# Substitutions in a nanobody against a Ferrimonas DUF2750 protein

The target was a DUF2750 domain-containing protein from Ferrimonas.

Target sequence: MINMNTVSDTVKRFVDATFEGRGFWGLTKGDEWVICDSAQFENADVLPLWSSESAAREHCVEEWEEYEVAMIPLEDFFEIWLNELNQDGVLIGCDWQLSLDGEEIDAMELAKLYQA

Starting nanobody, numbered sequentially along the chain: QVQLQESGGGLVQAGGSLRLSCAASGNNIDFKDMGWYRQAPGKERELVAGINSGGSTKYADSVKGRFTISRDNAKNTVYLQMNSLKPEDTAVYYCAVSRVRRGIIGLLRWYWGQGTQVTVSS

In silico complex, binder last:
Amino acid sequence: MINMNTVSDTVKRFVDATFEGRGFWGLTKGDEWVICDSAQFENADVLPLWSSESAAREHCVEEWEEYEVAMIPLEDFFEIWLNELNQDGVLIGCDWQLSLDGEEIDAMELAKLYQA
Amino acid sequence: QVQLQESGGGLVQAGGSLRLSCAASGNNIDFKDMGWYRQAPGKERELVAGINSGGSTKYADSVKGRFTISRDNAKNTVYLQMNSLKPEDTAVYYCAVSRVRRGIIGLLRWYWGQGTQVTVSS
């Protein structure tokens, strides 16, 4: 059972939607995934992810106009991505709006929300 | 960390030319994409020109035939030659470069200059 009492509504919805959809949507160019600056921490990177393809595609504008939207399957995130993101201190942006502000969460802390 | 130093902006008469330069420095000597963006007051930032590591270029429709992007990979420098300048080219021009972080997964990050003002008077 995921304990949702200590997180924002945005993160709760993101967790529920990505669990139901079995993955995360992000922006890519080739086989590289877009990251950006943290709003909370100086010198920290954020991997922005969306719970739907359409939400991610709304961000294919300006410098990201020619990027593609791709899904990270939920199993790949936990088995492959999580360790590397945690080692590099890369935060997860959860369903960010076009202003590129919103909830940032540590990757390991996010992962705990999927464990019962 | 990557630092960008822009130069070449200023005031110029319509029909004139300017050449922007942007030198990227830091521990990273190999950038993937480089480009120039601009933002006029009250408008969204837009791509002006981009060039990838292999030399392939792209341009906004509004500048095709007038502007030329180039790069010098040995100096980690990107250039924008702007010819036949028009008042509508007035904007802050931003240099941007990208690199990929090492790992099993490739993470693409953009770095931005502070911008240089280009003003084209009629």

Every structure and every effect on binding described here came from computational prediction rather than measurement.

## Step 1: R109H

We began with R109H, in the nanobody's CDR3. The arginine lay against the target's I35 and formed salt bridges with its D37 and D45.

The modelled interaction got weaker, and no reliable pose emerged. Histidine is shorter and mostly neutral, so it probably could not supply the positive charge that suited those aspartates. The starting design remained the current lead.

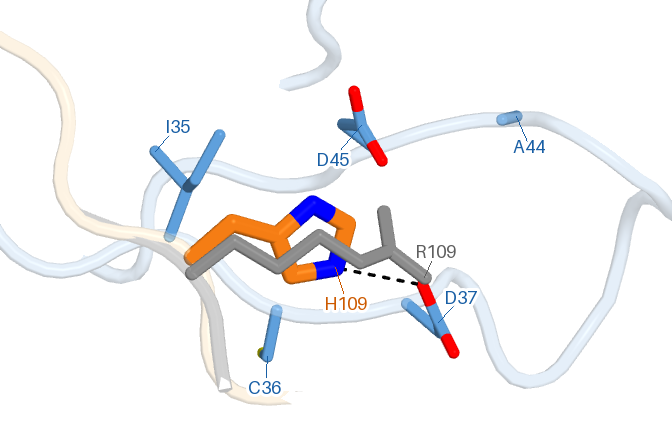
R109H near target I35, D37 and D45, with the old side chain in gray, the new one in orange and target residues in blue. Here and below, any dashes link polar atoms that lie close in one sampled model; the description keeps to bonds found in a majority of the models.

## Step 2: L107E

Nearby in CDR3, L107E replaced a leucine that rested on the target's I35.

This variant underperformed in silico, with no dependable placement on the target, and was dropped. A likely reason is that it put a negative charge beside a hydrophobic side chain, on a surface already rich in acids.

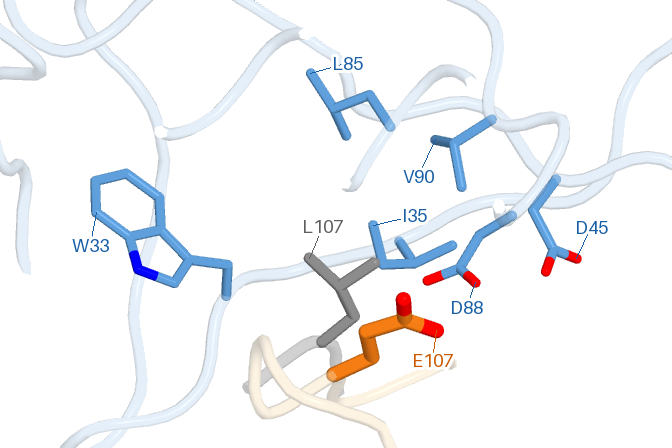
L107E among target W33, I35, D45, L85, D88 and V90.

## Step 3: D33Q+K58H

Next came a pair, D33Q+K58H. The nanobody's D33, in CDR1, formed a salt bridge with target K29, while its K58, in CDR2, lay against target E66 and paired with its charge.

The modelled interface deteriorated and the binding geometry became uncertain. Lost charge pairing might have been responsible, but neither substitution could be singled out. Both were discarded.

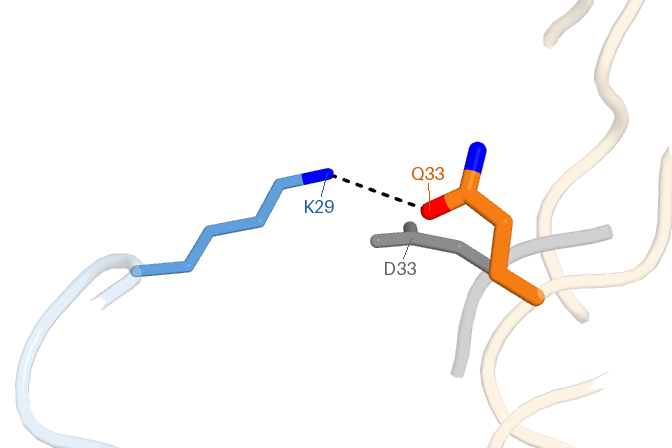
D33Q beside target K29.

## Step 4: V100H

V100H changed a CDR3 valine that leaned on E32, a strand residue of the target.

The substitution was expected to reduce affinity and was not kept. There was no trustworthy pose to inspect, though a larger, polar ring may have fitted poorly where a compact hydrocarbon had been.

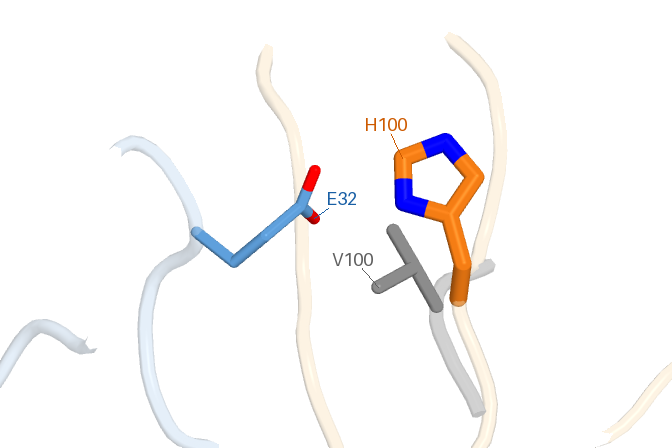
V100H beside target E32.

## Step 5: G103L

With G103L, a side chain appeared on a CDR3 glycine that only grazed E84, in a helix of the target.

Predicted binding was essentially unchanged. The leucine settled against E84, and the nanobody's R102 gained a salt bridge with target D31. Those additions brought no evident benefit, so the current lead kept its glycine.

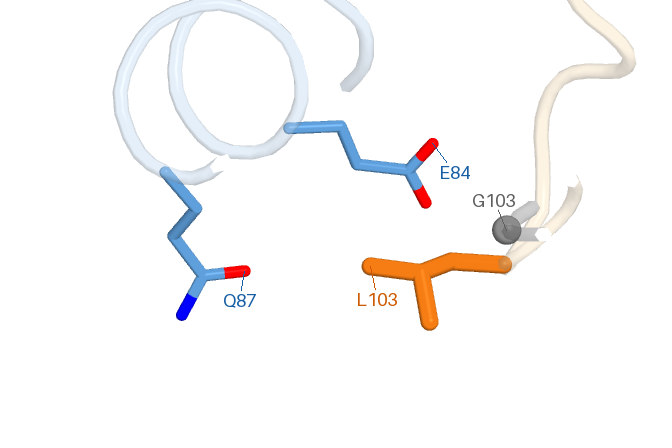
G103L near target E84 and Q87.

## Step 6: I105R

I105R altered a CDR3 isoleucine that nestled against the target's W81, E84 and L85, with a backbone hydrogen bond to E84.

The result was expected to be a weaker binder, and it could not be docked convincingly. Arginine might seem a natural partner for E84, but the tryptophan and leucine probably made this a patch better suited to a hydrophobic side chain. The isoleucine stayed.

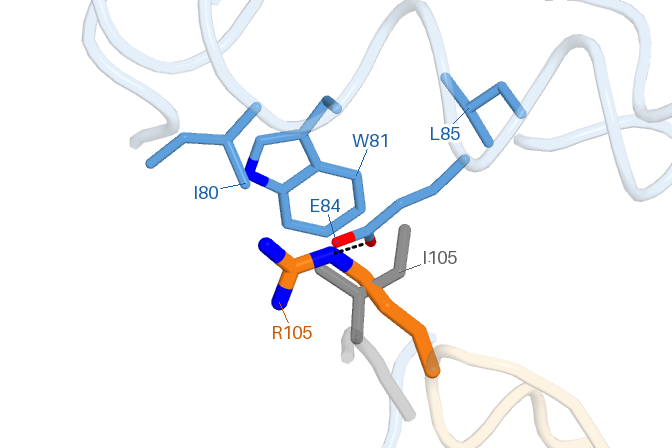
I105R with target I80, W81, E84 and L85.

## Step 7: D33L

Back in CDR1, D33L on its own replaced the aspartate that paired with target K29.

The modelled interaction weakened, leaving no well-defined complex, and the substitution was set aside. Leucine cannot pair with lysine's charge, which may have mattered in this design, although a hydrophobic group at a polar site could also have been the problem.

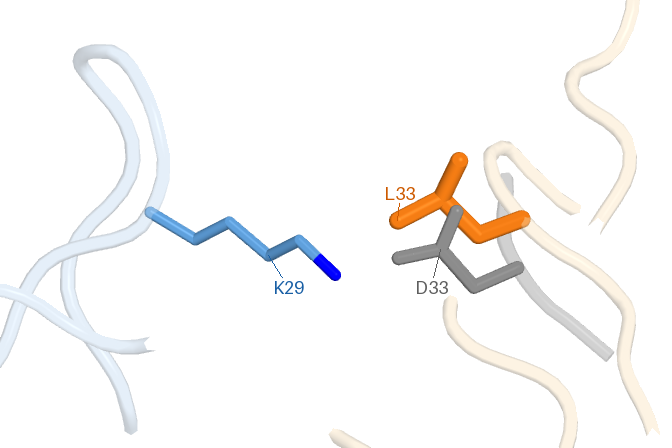
D33L beside target K29.

## Step 8: I104P

I104P changed a CDR3 residue whose backbone was hydrogen-bonded to the target's E84.

In silico, it underperformed the current lead and gave no credible pose. Proline lacks an amide hydrogen and restricts the backbone, so it may have disturbed the shape of the loop beside the target helix. We were still with the starting design.

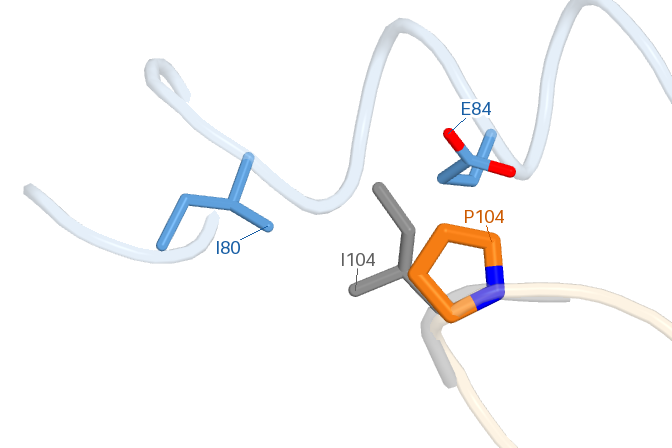
I104P near target I80 and E84.

## Step 9: I104L+L107W

I104L+L107W revisited two CDR3 positions: the isoleucine with its backbone bond to target E84, and the leucine resting on target I35.

The modelled interface was about as good as before. L104 lay against E84, while W107 reached the target's W33, I35, L47, W81, L85 and V90 and hydrogen-bonded to D88. The nanobody's R101 also bonded to the backbone of D88, and its L108 met target K29.

Meanwhile, nanobody I105 lost its backbone bond to E84, and framework W112 left target E63. Gains and losses may have cancelled. The hydrophobic pocket apparently had room for a large ring, but the pair was not carried forward.

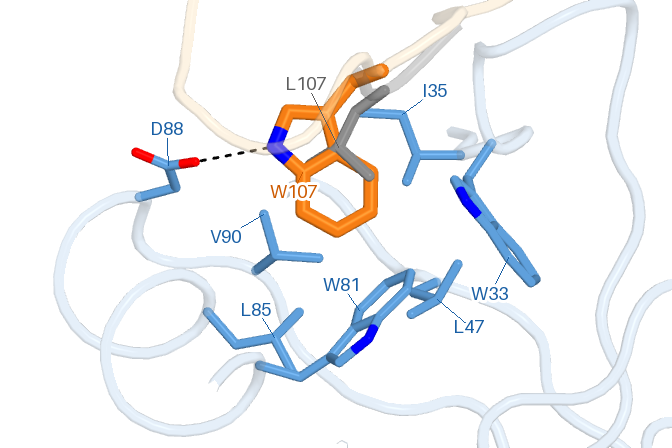
L107W surrounded by target W33, I35, L47, W81, L85, D88 and V90.

## Step 10: V100T

V100T returned to the CDR3 valine on target E32, exchanging a methyl group for a hydroxyl.

The modelled interface deteriorated, with no secure pose, so valine was retained. Threonine is nearly the same shape, which argued against size alone. Together with the histidine result, this suggested a preference for a nonpolar side chain.

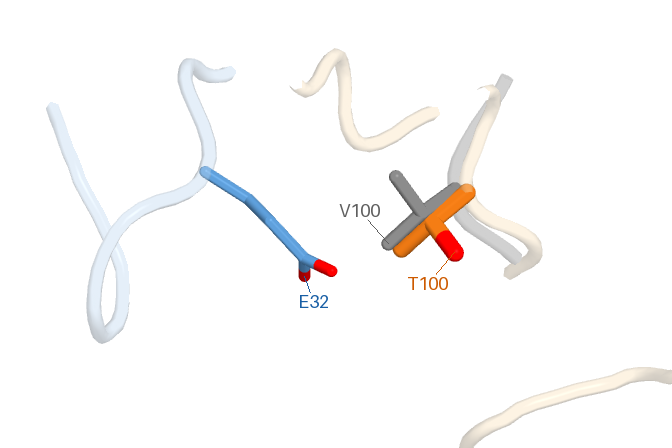
V100T beside target E32.

## Step 11: G106D

G106D added a side chain to a CDR3 glycine that was hydrogen-bonded, backbone to backbone, with W33 in the target strand.

The modelled interaction got stronger, and this became the current lead. D106 kept the bond to W33 and now lay against target E32. Elsewhere, the nanobody's I104 and I105 lost their backbone bonds to E84, and its L108 lost touch with target Y67.

Charge hardly explained the gain, since an acid had arrived beside another acid. Perhaps having a side chain added useful surface, or steadied a backbone that glycine had left flexible.

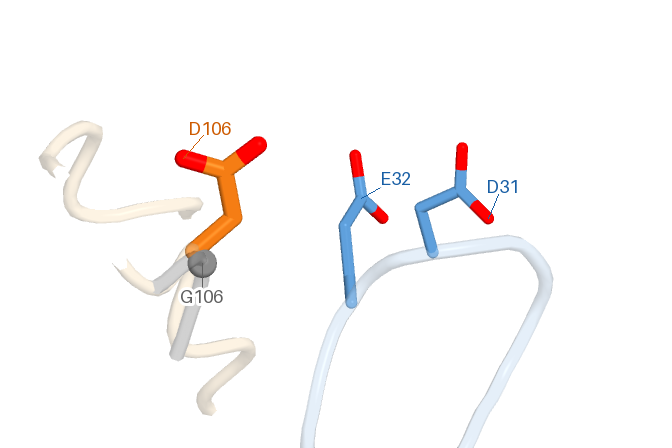
G106D near target D31 and E32.

## Step 12: D106T

D106T then replaced that aspartate, which touched target E32 and maintained the backbone pairing with W33.

Expected affinity stayed about level. Threonine made the same contacts, although the nanobody's D33 lost its salt bridge with target K29. Negative charge therefore seemed unnecessary at position 106. The current lead kept D106.

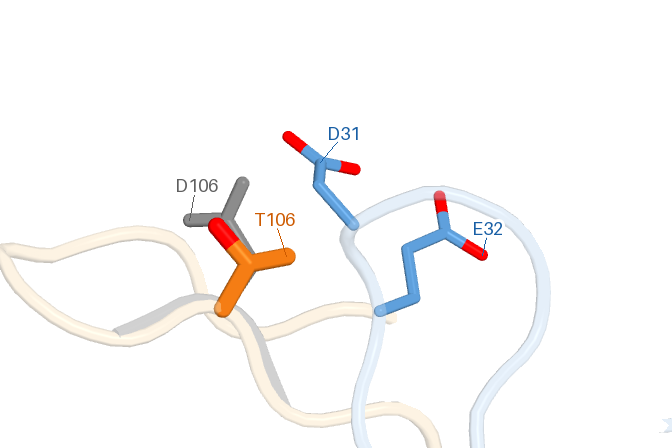
D106T near target D31 and E32.

## Step 13: D106N+L108I

D106N+L108I changed two CDR3 residues along the target strand. D106 touched target E32 and bonded to the backbone of W33. L108 contacted target K29 and V34, with backbone bonds to W33 and I35.

The pair outperformed the current lead in silico and took its place. The backbone pairing survived. N106 now touched target D31 as well as E32 and hydrogen-bonded to D31, while I108 lay against E32, V34 and Y67. The nanobody's I105 gained contact with target L85, its W110 met E63, and its W112 hydrogen-bonded to E63. The salt bridge from nanobody D33 to K29 was lost, so it was apparently dispensable here.

Asparagine can donate a hydrogen bond to an acid, and beta-branched isoleucine favors an extended backbone. Either could have helped, but neither was tried alone.

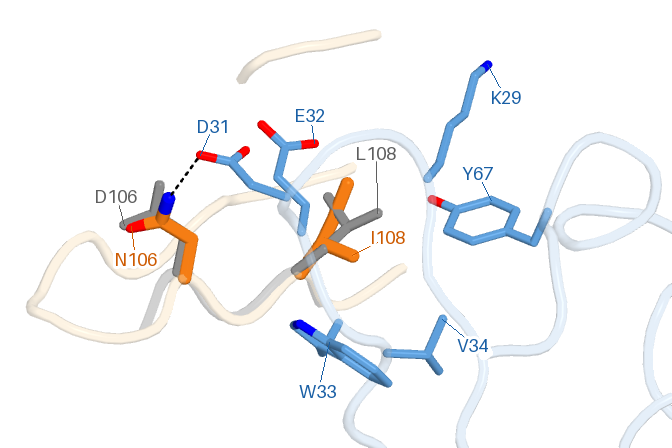
D106N+L108I with target K29, D31, E32, W33, V34 and Y67.

## Step 14: R109P

R109P replaced the CDR3 arginine that still rested on target I35 and formed salt bridges with D37 and D45.

This was expected to be a much weaker binder, and no reliable complex was obtained. Proline removed the positive charge and may also have distorted the adjoining backbone pairing. The current lead was unchanged.

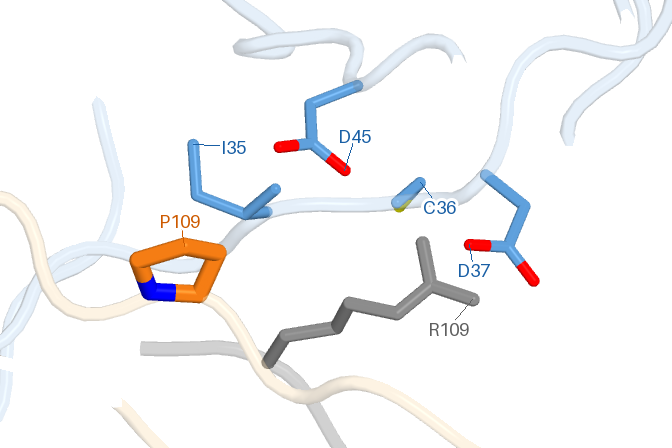
R109P near target I35, C36, D37 and D45.

## Step 15: R109K

R109K put lysine in place of the same arginine, the partner of target I35, D37 and D45.

The modelled interface improved, giving a new current lead. K109 preserved the salt bridges and the I35 contact while also lying against D37. In the nanobody framework, Y37 picked up contact with target E62. Taken with histidine and proline, this suggested that the site needed a long, positively charged side chain, and that lysine's smaller tip fitted more comfortably.

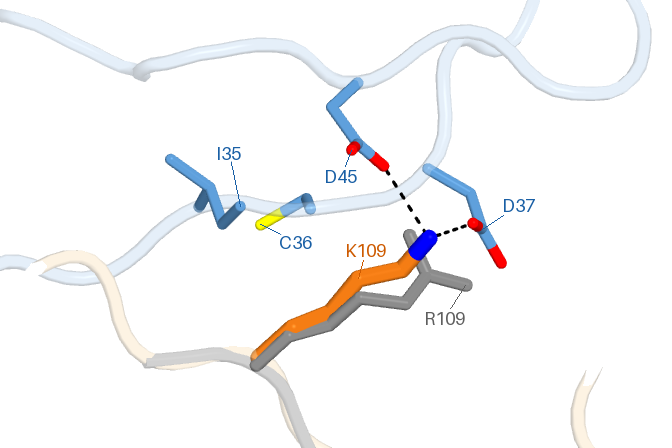
R109K near target I35, C36, D37 and D45.

## Step 16: I108W

I108W enlarged the CDR3 isoleucine that contacted target E32, V34 and Y67 and made backbone bonds with W33 and I35.

The modelled interaction became far weaker, and the substitution was rejected. W108 kept the backbone bonds, but lay against K29 and E32, losing V34 and Y67. The nanobody's Y37 and R45 left target E62, and its E44 came close to that like charge. Nanobody I104 traded its packing against E84 for a backbone bond, and D33 regained its salt bridge with K29. The bulky ring probably did not fit the shallow site and shifted the nanobody.

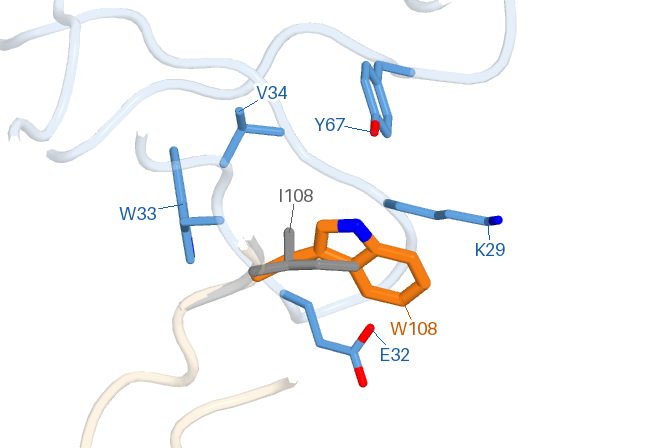
I108W with target K29, E32, W33, V34 and Y67.

## The resulting design

The best design came from step 15 and carried G106N+L108I+R109K relative to the start. It was expected to be a far stronger binder, and its interface was predicted with confidence.

Final sequence: QVQLQESGGGLVQAGGSLRLSCAASGNNIDFKDMGWYRQAPGKERELVAGINSGGSTKYADSVKGRFTISRDNAKNTVYLQMNSLKPEDTAVYYCAVSRVRRGIINLIKWYWGQGTQVTVSS

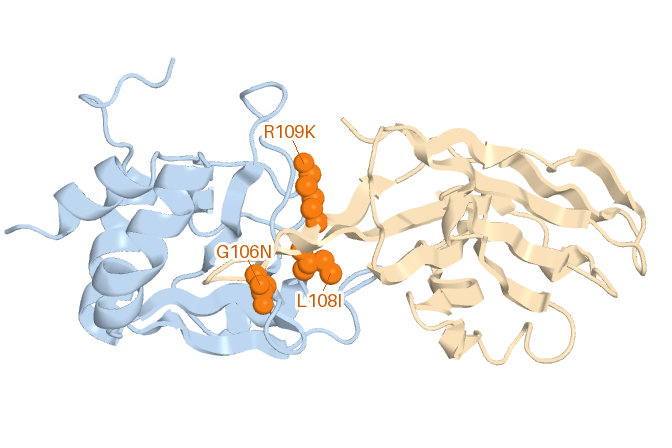
The whole final complex, with the target in pale blue, the nanobody in pale orange and side chains that differ from the start as orange spheres.

## What this target wants from a binder

The predictions favored a CDR3 that pairs its backbone with target W33 and I35 through positions 106 and 108. At 106, they favored a small polar side chain over glycine. The best design combined asparagine there, reaching target D31, with isoleucine at 108 against V34 and Y67.

They also favored positive charge facing the target's acids, especially lysine at 109 for D37 and D45. In the final model, nanobody R101 paired with target D45 and D88, K32 and R102 with E32, and K58 with E66, though these were not tested individually. Aromatic Y37, W110 and W112 on the nanobody covered target E63.

Nonpolar side chains were preferred at nanobody position 100 against E32, at 105 against the helix around W81, and at 107 against I35. The predictions argued against polar or charged replacements there, proline at 104 or 109, histidine at 109, leucine at 33 and tryptophan at 108. Extra contacts alone did not ensure better predicted binding.